Q: What is the target, and where does the antibody meet it?

A: It is a PapB/FocB family transcriptional regulator of fimbrial expression from Enterobacteriaceae. The modelled site is a largely helical surface, rich in acidic residues, with adjoining loops. All structures and binding changes here are computed predictions that no measurement has confirmed.

Q: Here is the target sequence: METFKFTCKKNIKPGSIYHDQLMLLAELAKINSERVISALDDHLVNGMSRKDACKKNEVSQGYLSLSLRRIFHANELITQIIKYYTKDNME

The starting antibody Fv is: VH: QVQLVQSGAEVKKPGASVKVSCKASGYTSRFNSIHWVRQAPGQGLEWMGRIYLNRDFIKYAPRLQDRVTMTRDTSTSTVYMELSSLRSEDTAVYYCARHDPLSEKYYWGQGTTVTVSS VL: DVVMTQSPLSLPVTLGQPASISCKSSQSLLNIYGISMLHWFQQRPGQSPRRLIYKVSNRASGVPDRFSGSGSGTDFTLKISRVEAEDVGVYYCMQSKGSVPTFGQGTRLEIK

Computed backbone of the complex, before any changes:
């Protein structure tokens, strides 16, 4: 019986993604609230803390947490799907 | 074909405000952003901010955030950039530029010359 | 703040000869899949800028294939394989990594 070491899912670090990337991720994750998207932008694109992003944008920390999970899930799917579209497929 | 048409040239005195319009023709998507970029005489390009036509989502350049206001009128597909407390160093050509990340299209308006002189 | 530094700032070129413009960012634009949010714009005399290249190496629609872009991370290059008279103007790189894009200083291309 072989034992596998599973790699944990990568979280998106604060300040680590691009604005246009976030806008596409939010569309895929079906996040439509402008206040929530603004809080996600402040946190994921610009590196603001979750607490401060929530306060600035008048979003509950629970709702931001839910939205972050949806963004992380969408991003994880994309990191796997993009392997089908990269230039490695062109030999 | 998509075009961006800007309002005409303005001459202003120091301390006044100026409001430049930018009208987009053609289809716009949820991802189309309008950027404002200015160019002082003989100088390079300076990004001023970004506004979406279809969303209440605006970002200002930190250096200008206290003096710049961007607004939109979605019924006419027009965005506005207002710069207050004008100084002589605000003399520039002000451009709007439309970015669509889905099609990777990027179009510039014709520019609006704003002259601030005492 | 991501500072974009271009060189040279002035580039006289003989018609039909190649030209190369360097753009350097103060921080890496690279993700783990090799995508960099680095773009090139051309401004002909008396005209508005137009986009030439997006995401390092993709030519915008209508841009001749004599224009090419390359680079990764912090170092990027715009090349023109054979300069034509219509290529006179100022070339800018721009990064869009964060919420605040920044431009390089510009490179003025002239025919000598």
């Amino acid at each position: 019986m072989e034992t596998f070491k599973f790699t944990c899912k990568k979280n998106i670090k604060p300040g680590s993604i691009y604005h246009d990337q976030l806008m596409l991720l939010a569309e895929l994750a079906k996040i439509n609230s402008e206040r929530v998207i603004s809080a996600l932008d402040d946190h994921l694109v610009n590196g603001m803390s979750r607490k401060d992003a929530c306060k600035k944008n008048e979003v509950s920390q629970g709702y931001l947490s839910l939205s972050l999970r949806r963004i992380f899930h969408a991003n994880e799917l994309i990191t796997q799907i993009i392997k089908y579209y990269t230039k490695d497929n062109m030999e | 074909q998509v075009q961006l048409v800007q309002s005409g040239a303005e001459v202003k005195k120091p301390g006044a405000s100026v409001k430049v319009s930018c009208k987009a023709s053609g289809y716009t998507s949820r991802f189309n952003s309008i950027h404002w970029v200015r160019q002082a005489p003989g100088q390079g390009l300076e990004w001023m901010g970004r506004i979406y036509l279809n969303r209440d989502f605006i970002k200002y350049a930190p250096r200008l955030q206290d003096r710049v206001t961007m607004t939109r009128d979605t019924s006419t597909s027009t965005v506005y950039m207002e710069l207050s407390s004008l100084r002589s160093e605000d003399t520039a050509v002000y451009y709007c530029a439309r970015h669509d990340p889905l099609s990777e299209k990027y179009y510039w308006g014709q520019g609006t010359t704003v002259t601030v002189s005492s | 703040d991501v500072v974009m530094t271009q060189s040279p700032l002035s580039l006289p070129v003989t018609l039909g000869q190649p030209a190369s413009i360097s753009c350097k960012s103060s921080q890496s634009l690279l993700n783990i899949y090799g995508i960099s949010m680095l773009h090139w714009f051309q401004q002909r005399p008396g005209q508005s800028p137009r986009r030439l290249i997006y995401k390092v190496s993709n030519r915008a629609s209508g841009v001749p294939d004599r224009f090419s872009g390359s680079g990764s991370g912090t170092d990027f290059t715009l090349k023109i394989s054979r300069v034509e008279a219509e290529d006179v103007g100022v070339y800018y790189c721009m990064q869009s990594k964060g919420s605040v894009p920044t431009f390089g200083q510009g490179t003025r291309l002239e025919i000598k």

How do they fit together?

A: Heavy CDR-H1 and CDR-H2 cover target H19, M23 and E27, while the light chain reaches target Y18, D41 and N46. Numbering is sequential along each chain. Binder residues are marked heavy or light, and unmarked residues belong to the target.

Q: For the first trial, explain what light I35E does to binding.

A: It leaves predicted binding about unchanged. The isoleucine in CDR-L1 only grazes Y18, whereas glutamate hydrogen-bonds to it. That bond brings no clear benefit here, so the starting design stays.

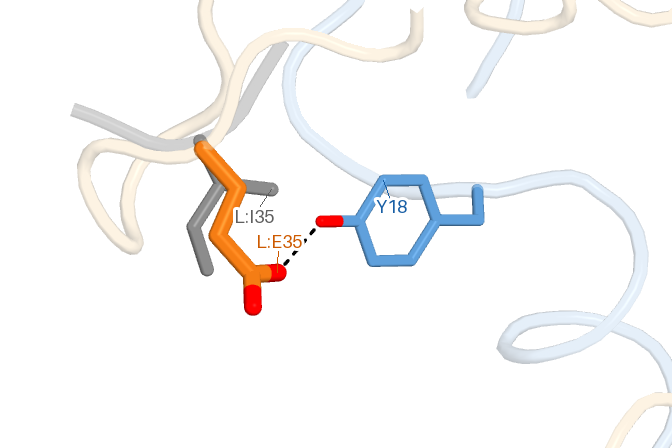
Light I35E near target Y18, with the old binder overlaid on the new pose, the old side chain gray, the new orange and target residues blue. The close-ups each come from a single predicted structure, whose polar contacts are dashed; a bond that most other predictions lack is treated as absent in the text.

Q: Does heavy Y52L reduce affinity for the target?

A: Yes, predicted affinity falls sharply. This CDR-H2 tyrosine hydrogen-bonds to H19 and rests against M23. The variant cannot be placed reliably, but leucine lacks both the ring and the hydroxyl, which may explain the loss.

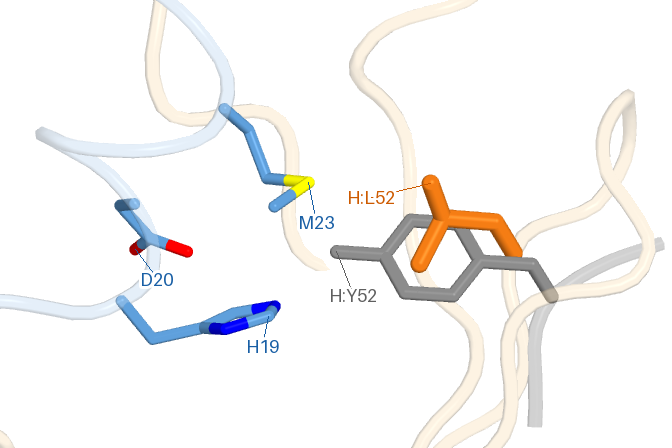
Heavy Y52L beside target H19, D20 and M23.

Q: Does the heavy H99Y + light I32Y variant bind less well than the best design so far?

A: Yes, it is predicted to bind less well. Heavy H99 in CDR-H3 only brushes D20, and light I32 in CDR-L1 has no stable contact. With no dependable model of the variant, the contacts leave this unexplained.

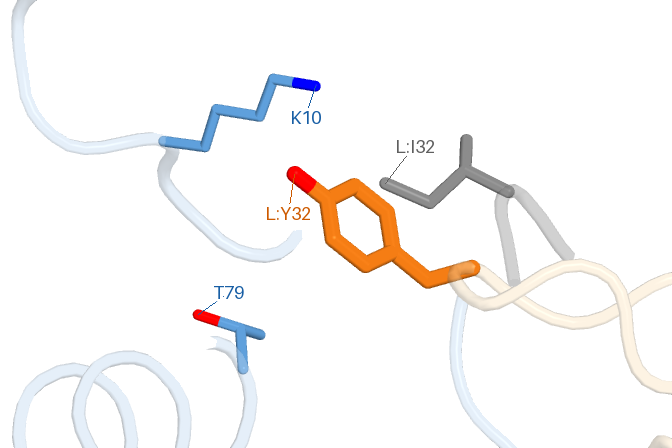
Light I32Y overlaid on the earlier pose, with target K10 and T79.

Q: What does heavy Y52S + heavy H99K + light M37W + light S99Y do to binding?

A: It greatly impairs predicted binding, and the new pose is uncertain. Beforehand, heavy Y52 bonds to H19, heavy H99 skims D20, light M37 lies against Y18, and light S99 in CDR-L3 hydrogen-bonds to D41 and N46. Losing the tyrosine or crowding the light-chain contacts could each hurt.

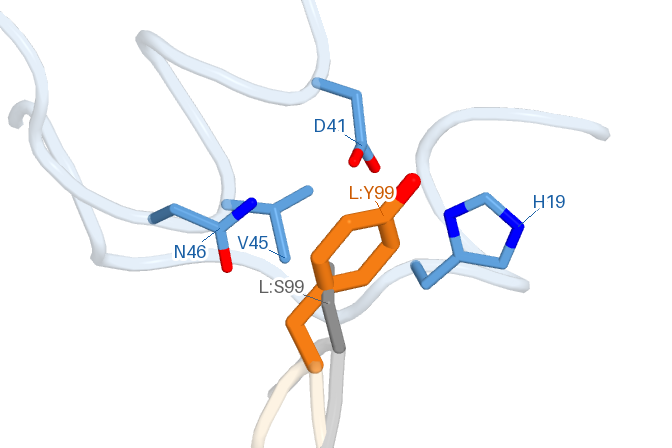
Light S99Y overlaid on the earlier pose, with target H19, D41, V45 and N46.

Q: Does heavy R50S + light S99K reduce affinity?

A: Yes, it reduces computed affinity, with no reliable pose to inspect. Serine probably cannot replace the packing and hydrogen bond of heavy R50 at H19, and lysine may be too long for the place light S99 holds beside D41 and N46.

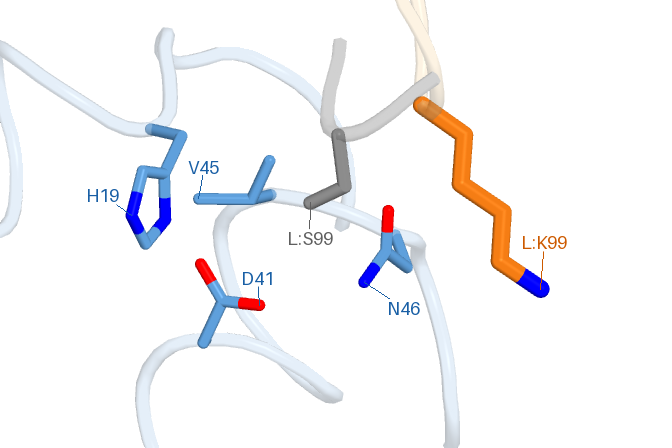
Light S99K overlaid on the earlier pose, with target H19, D41, V45 and N46.

Q: Does the heavy R55V variant bind less well?

A: Yes, far less well in the prediction. The long arginine in CDR-H2 lies against M23. Valine's contacts are uncertain, but a short, branched side chain plausibly cannot cover the same surface.

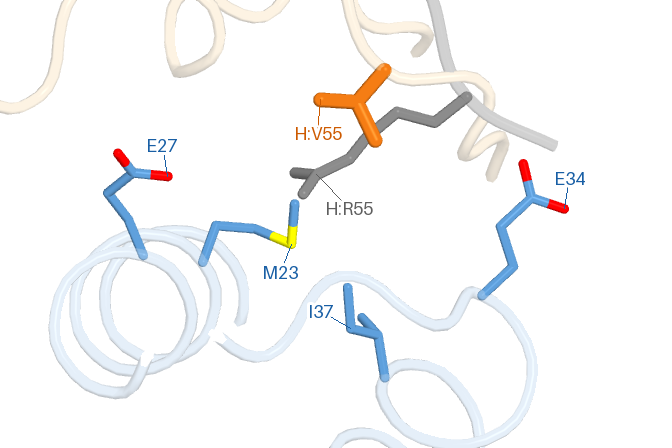
Heavy R55V with target M23, E27, E34 and I37.

Q: Explain what heavy F31Y does to binding.

A: It impairs predicted binding. This CDR-H1 phenylalanine nestles against M23, L24 and E27. An added hydroxyl may be costly to bury in that partly hydrophobic patch, though no trustworthy pose shows it. The starting design is still the best so far.

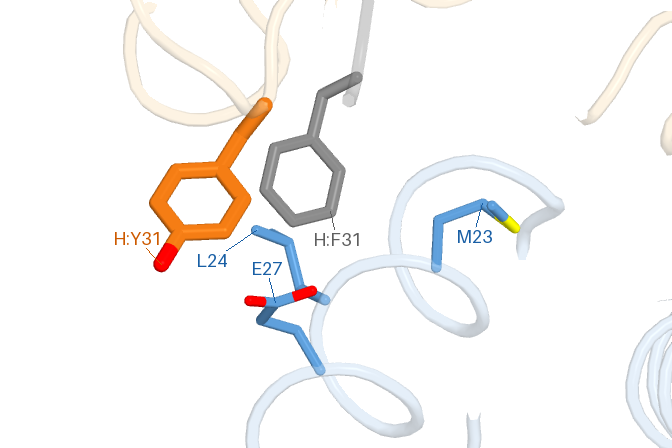
Heavy F31Y beside target M23, L24 and E27.

Q: Does heavy F57Y reduce affinity?

A: No, it raises predicted affinity and is carried forward. The CDR-H2 ring keeps H19, M23 and I37, and trades S38 for packing and a hydrogen bond with D41. A hydroxyl suits that carboxylate and probably helps in this background. Elsewhere, heavy R55 gains a bond to the M23 backbone, heavy F31 leaves M23, and the charge of heavy D56 no longer sits close to E34.

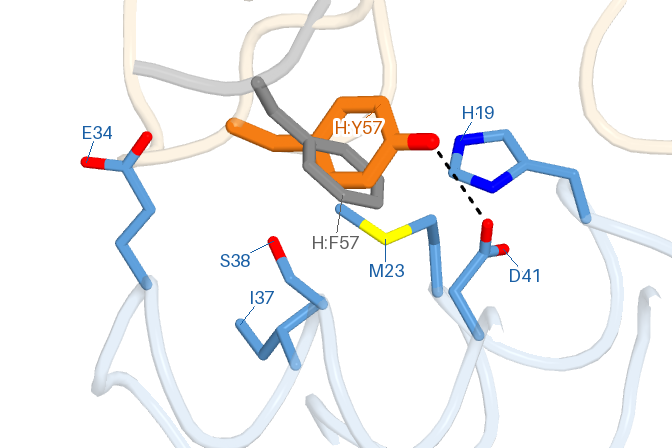
Heavy F57Y among target H19, M23, I37, S38 and D41.

Q: Does heavy Y52F + light Y33H bind less well than this new best?

A: Yes, it is expected to bind far less well, and it cannot be positioned with confidence. Phenylalanine removes the hydroxyl with which heavy Y52 can bond to H19, a plausible cause. But light Y33 leans on Q21, and its replacement may also matter.

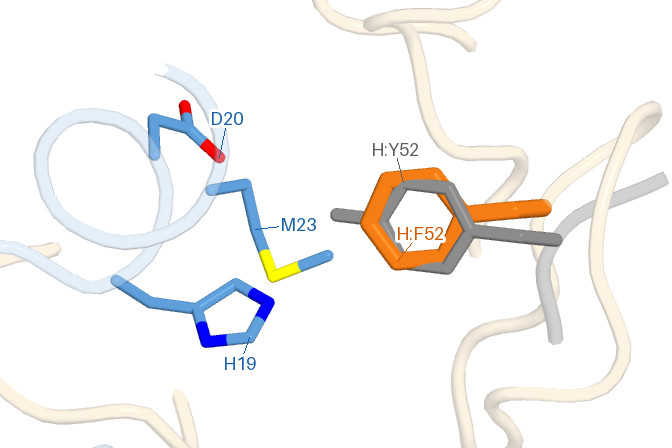
Heavy Y52F beside target H19, D20 and M23.

Q: What does heavy D56N + light I32Y do to binding?

A: It enhances predicted binding, and both mutations are kept. Heavy N56 still touches E34 and adds a hydrogen bond to the target's N32 backbone. A neutral amide plausibly suits an acidic neighbour better than aspartate does. Light Y32 rests on S16, as the isoleucine does in the preceding design. Heavy R50 also gains a bond to H19, while heavy R30 loses packing against E27. Neither mutation can be credited alone.

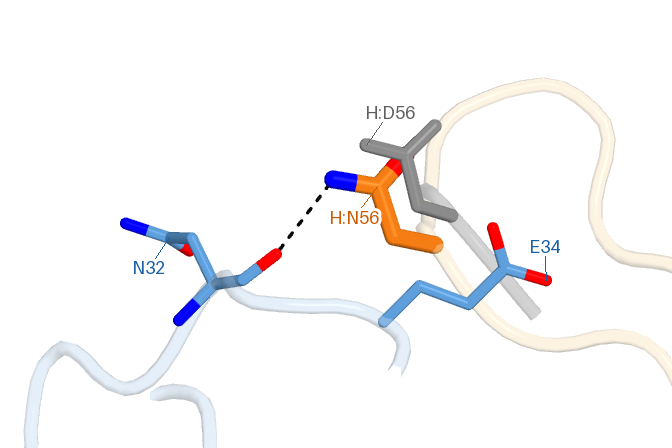
Heavy D56N beside target N32 and E34.

Q: Does heavy N56D + heavy Y57F + heavy H99Y + light Y32I reduce affinity?

A: Yes, computed affinity drops steeply. This trial undoes all three retained mutations. The bonds to the N32 backbone and D41 disappear, contact with S16 fades, and heavy R55 and light Y33 lose hydrogen bonds too. Heavy Y99 settles against D20 but apparently cannot compensate.

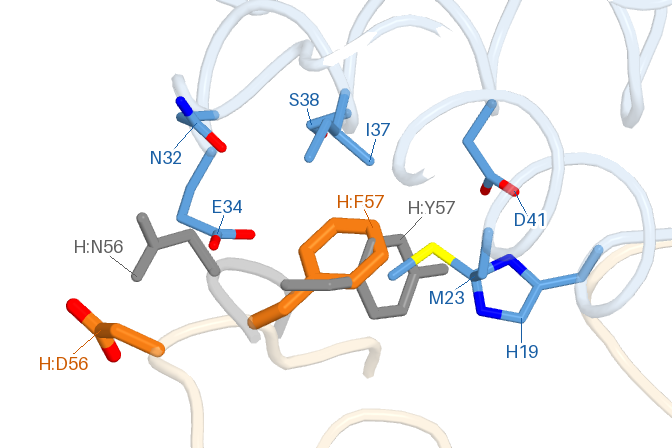
Heavy Y57F + heavy N56D with target H19, M23, N32, E34 and D41.

Q: Does heavy Y57L + heavy P101L + light Y32E + light I35L bind less well?

A: No, about as well by prediction, so it is not adopted. Heavy L57 gives up H19 and D41 but touches M23, E34 and I37. Light E32 scarcely reaches S16, and heavy R55 loses its hold on M23 and E27. In return, heavy L101 in CDR-H3 extends from D20 to L24, and light L35 gains packing and a backbone hydrogen bond with Y18. Gains and losses may cancel.

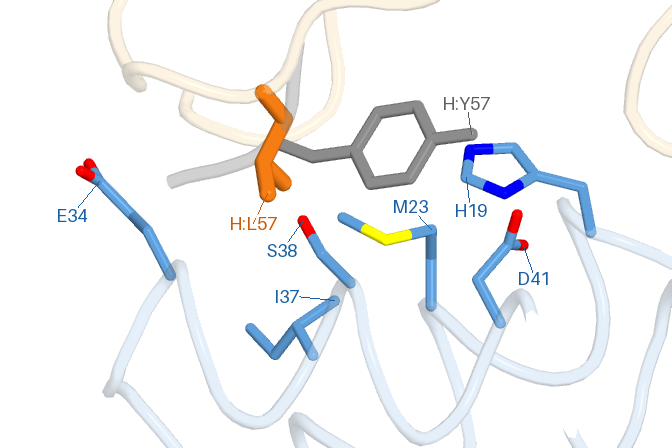
Heavy Y57L among target H19, M23, E34, I37 and D41.

Q: Explain what heavy R55G + light Y33F does to binding.

A: It severely impairs predicted binding, leaving no credible pose. Glycine removes a side chain that covers M23, bonds to its backbone and forms a salt bridge with E27. Light Y33 touches Y18 and hydrogen-bonds to Q21, and phenylalanine lacks its hydroxyl. Both losses could contribute.

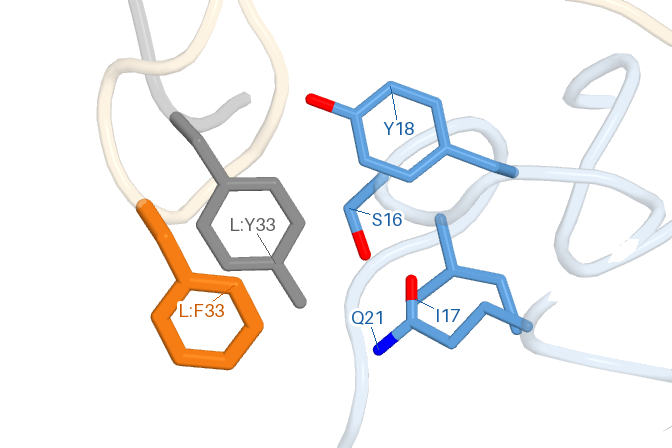
Light Y33F near target S16, I17, Y18 and Q21.

Q: Does heavy R55G + heavy N56Y + heavy Y57L + heavy P101L reduce affinity?

A: Yes, modelled affinity falls greatly and the pose shifts. Heavy G55 loses M23 and E27, heavy Y56 swaps the bond to N32 for a backbone bond with E34, heavy L57 loses H19 and D41, and heavy L101 adds L24. Both leucines are tolerated in an earlier combination, so suspicion falls on the other mutations, especially the loss of arginine.

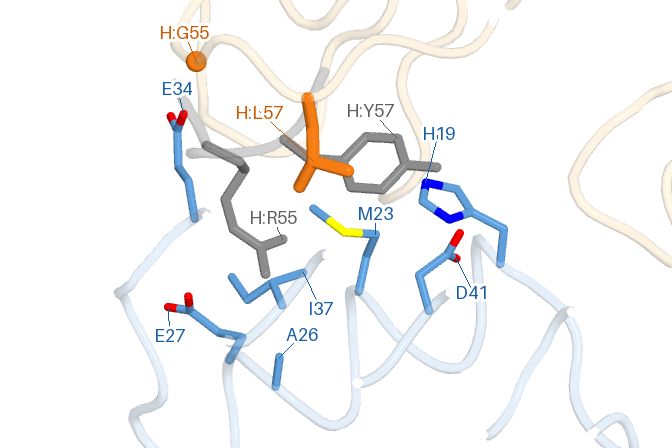
Heavy Y57L + heavy R55G with target H19, M23, E27, E34, I37 and D41.

Q: Does heavy Y57F + heavy H99Y + light I35E + light P101N bind less well?

A: No, it is predicted to bind better and becomes the best design so far. Heavy F57 loses the hydrogen bond to D41 but keeps its packing, and light E35 bonds to Y18. Heavy Y99 only skims D20, and light position 101 in CDR-L3 makes no lasting contact before or after. The benefit may be partly indirect: heavy Y52 gains a bond to D20, heavy K59 a salt bridge with D41, and light S99 contact with H19. No single mutation is isolated.

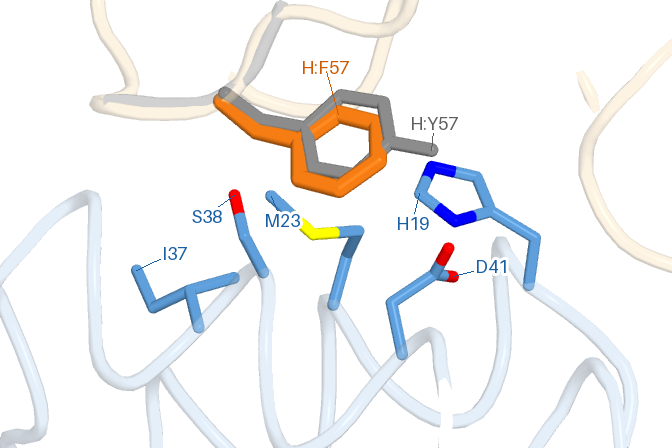
Heavy Y57F among target H19, M23, I37, S38 and D41.

Q: What does heavy I58L do to binding?

A: It leaves predicted binding essentially unchanged and is not kept. Both side chains graze E34, and leucine also brushes S38, consistent with a peripheral position in CDR-H2.

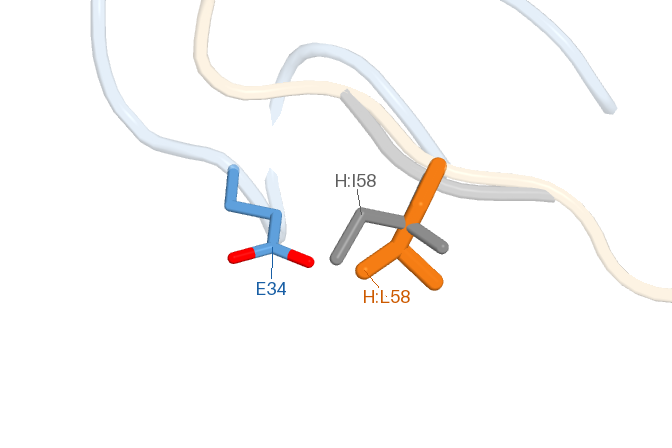
Heavy I58L near target E34.

Q: Does heavy N56D + light Y32F reduce affinity?

A: Yes, it reduces expected affinity. Aspartate loses the bond to the N32 backbone and puts a negative charge beside E34, where repulsion is likely. Light F32 keeps S16 but loses G15, so the cost may be shared.

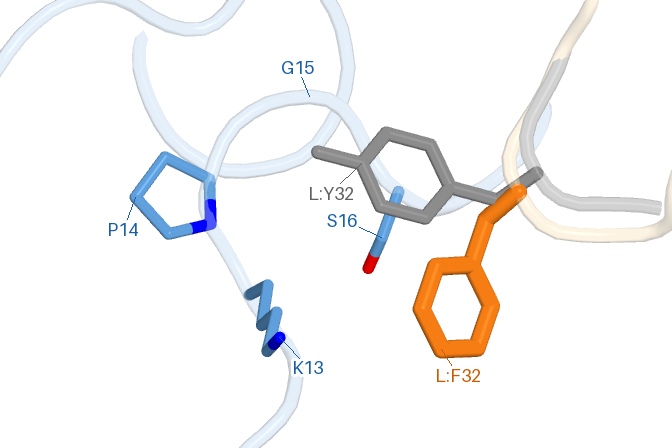
Light Y32F along target K13, P14, G15 and S16.

Q: Does heavy I58T + heavy D100N + light L30V + light E35L bind less well?

A: Yes, less well in the prediction. Light L35 lies against Y18 without glutamate's hydrogen bond. Heavy position 58 still just grazes E34, while heavy position 100 and light position 30 make no consistent contact either way. Heavy Y52 also loses its bond to D20 and light Y33 its packing against Y18, so indirect effects may contribute.

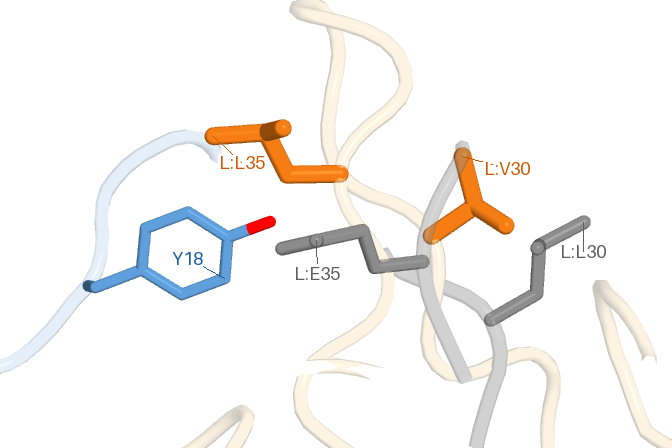
Light E35L + light L30V with target Y18.

Q: Which design is best overall?

A: The one carrying heavy D56N + heavy H99Y + light I32Y + light I35E + light P101N, with heavy position 57 back at phenylalanine. It is predicted to bind far better than the start, and its interface is modelled with confidence.

Its sequence is: VH: QVQLVQSGAEVKKPGASVKVSCKASGYTSRFNSIHWVRQAPGQGLEWMGRIYLNRNFIKYAPRLQDRVTMTRDTSTSTVYMELSSLRSEDTAVYYCARYDPLSEKYYWGQGTTVTVSS VL: DVVMTQSPLSLPVTLGQPASISCKSSQSLLNYYGESMLHWFQQRPGQSPRRLIYKVSNRASGVPDRFSGSGSGTDFTLKISRVEAEDVGVYYCMQSKGSVNTFGQGTRLEIK

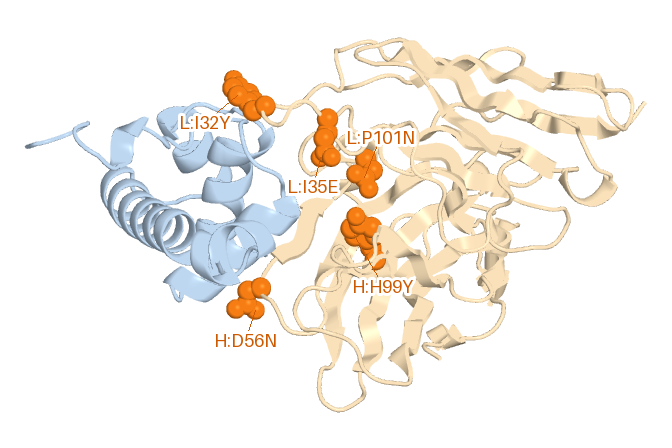
The final complex, with the target pale blue, the binder pale orange and side chains that differ from the start as orange spheres.

Q: What does this target want from a binder?

A: The predictions favor a CDR-H2 core around H19 and M23: tyrosine at heavy 52 for packing and hydrogen bonds, and arginine at heavy 55 to span M23 and E27. Single mutations support both, as well as phenylalanine over tyrosine at heavy 31. Heavy 57 suits either aromatic, depending on its neighbours.

Around that core, they favor complementing the target's acids, with heavy R30 at E27, heavy R50 at D20, heavy K59 at D41 and D42, and neutral heavy N56 beside E34. On the light chain, they favor tyrosines at 32 and 33 along the target stretch from G15 to Q21, glutamate at 35 for Y18, and a small serine at 99 for D41 and N46. These preferences rest on modelled contacts and combined mutations, so they are less certain, and light I35E alone makes little difference.

The predictions argue against shortening heavy 52 or 55, returning an acid to heavy 56, or enlarging light 99.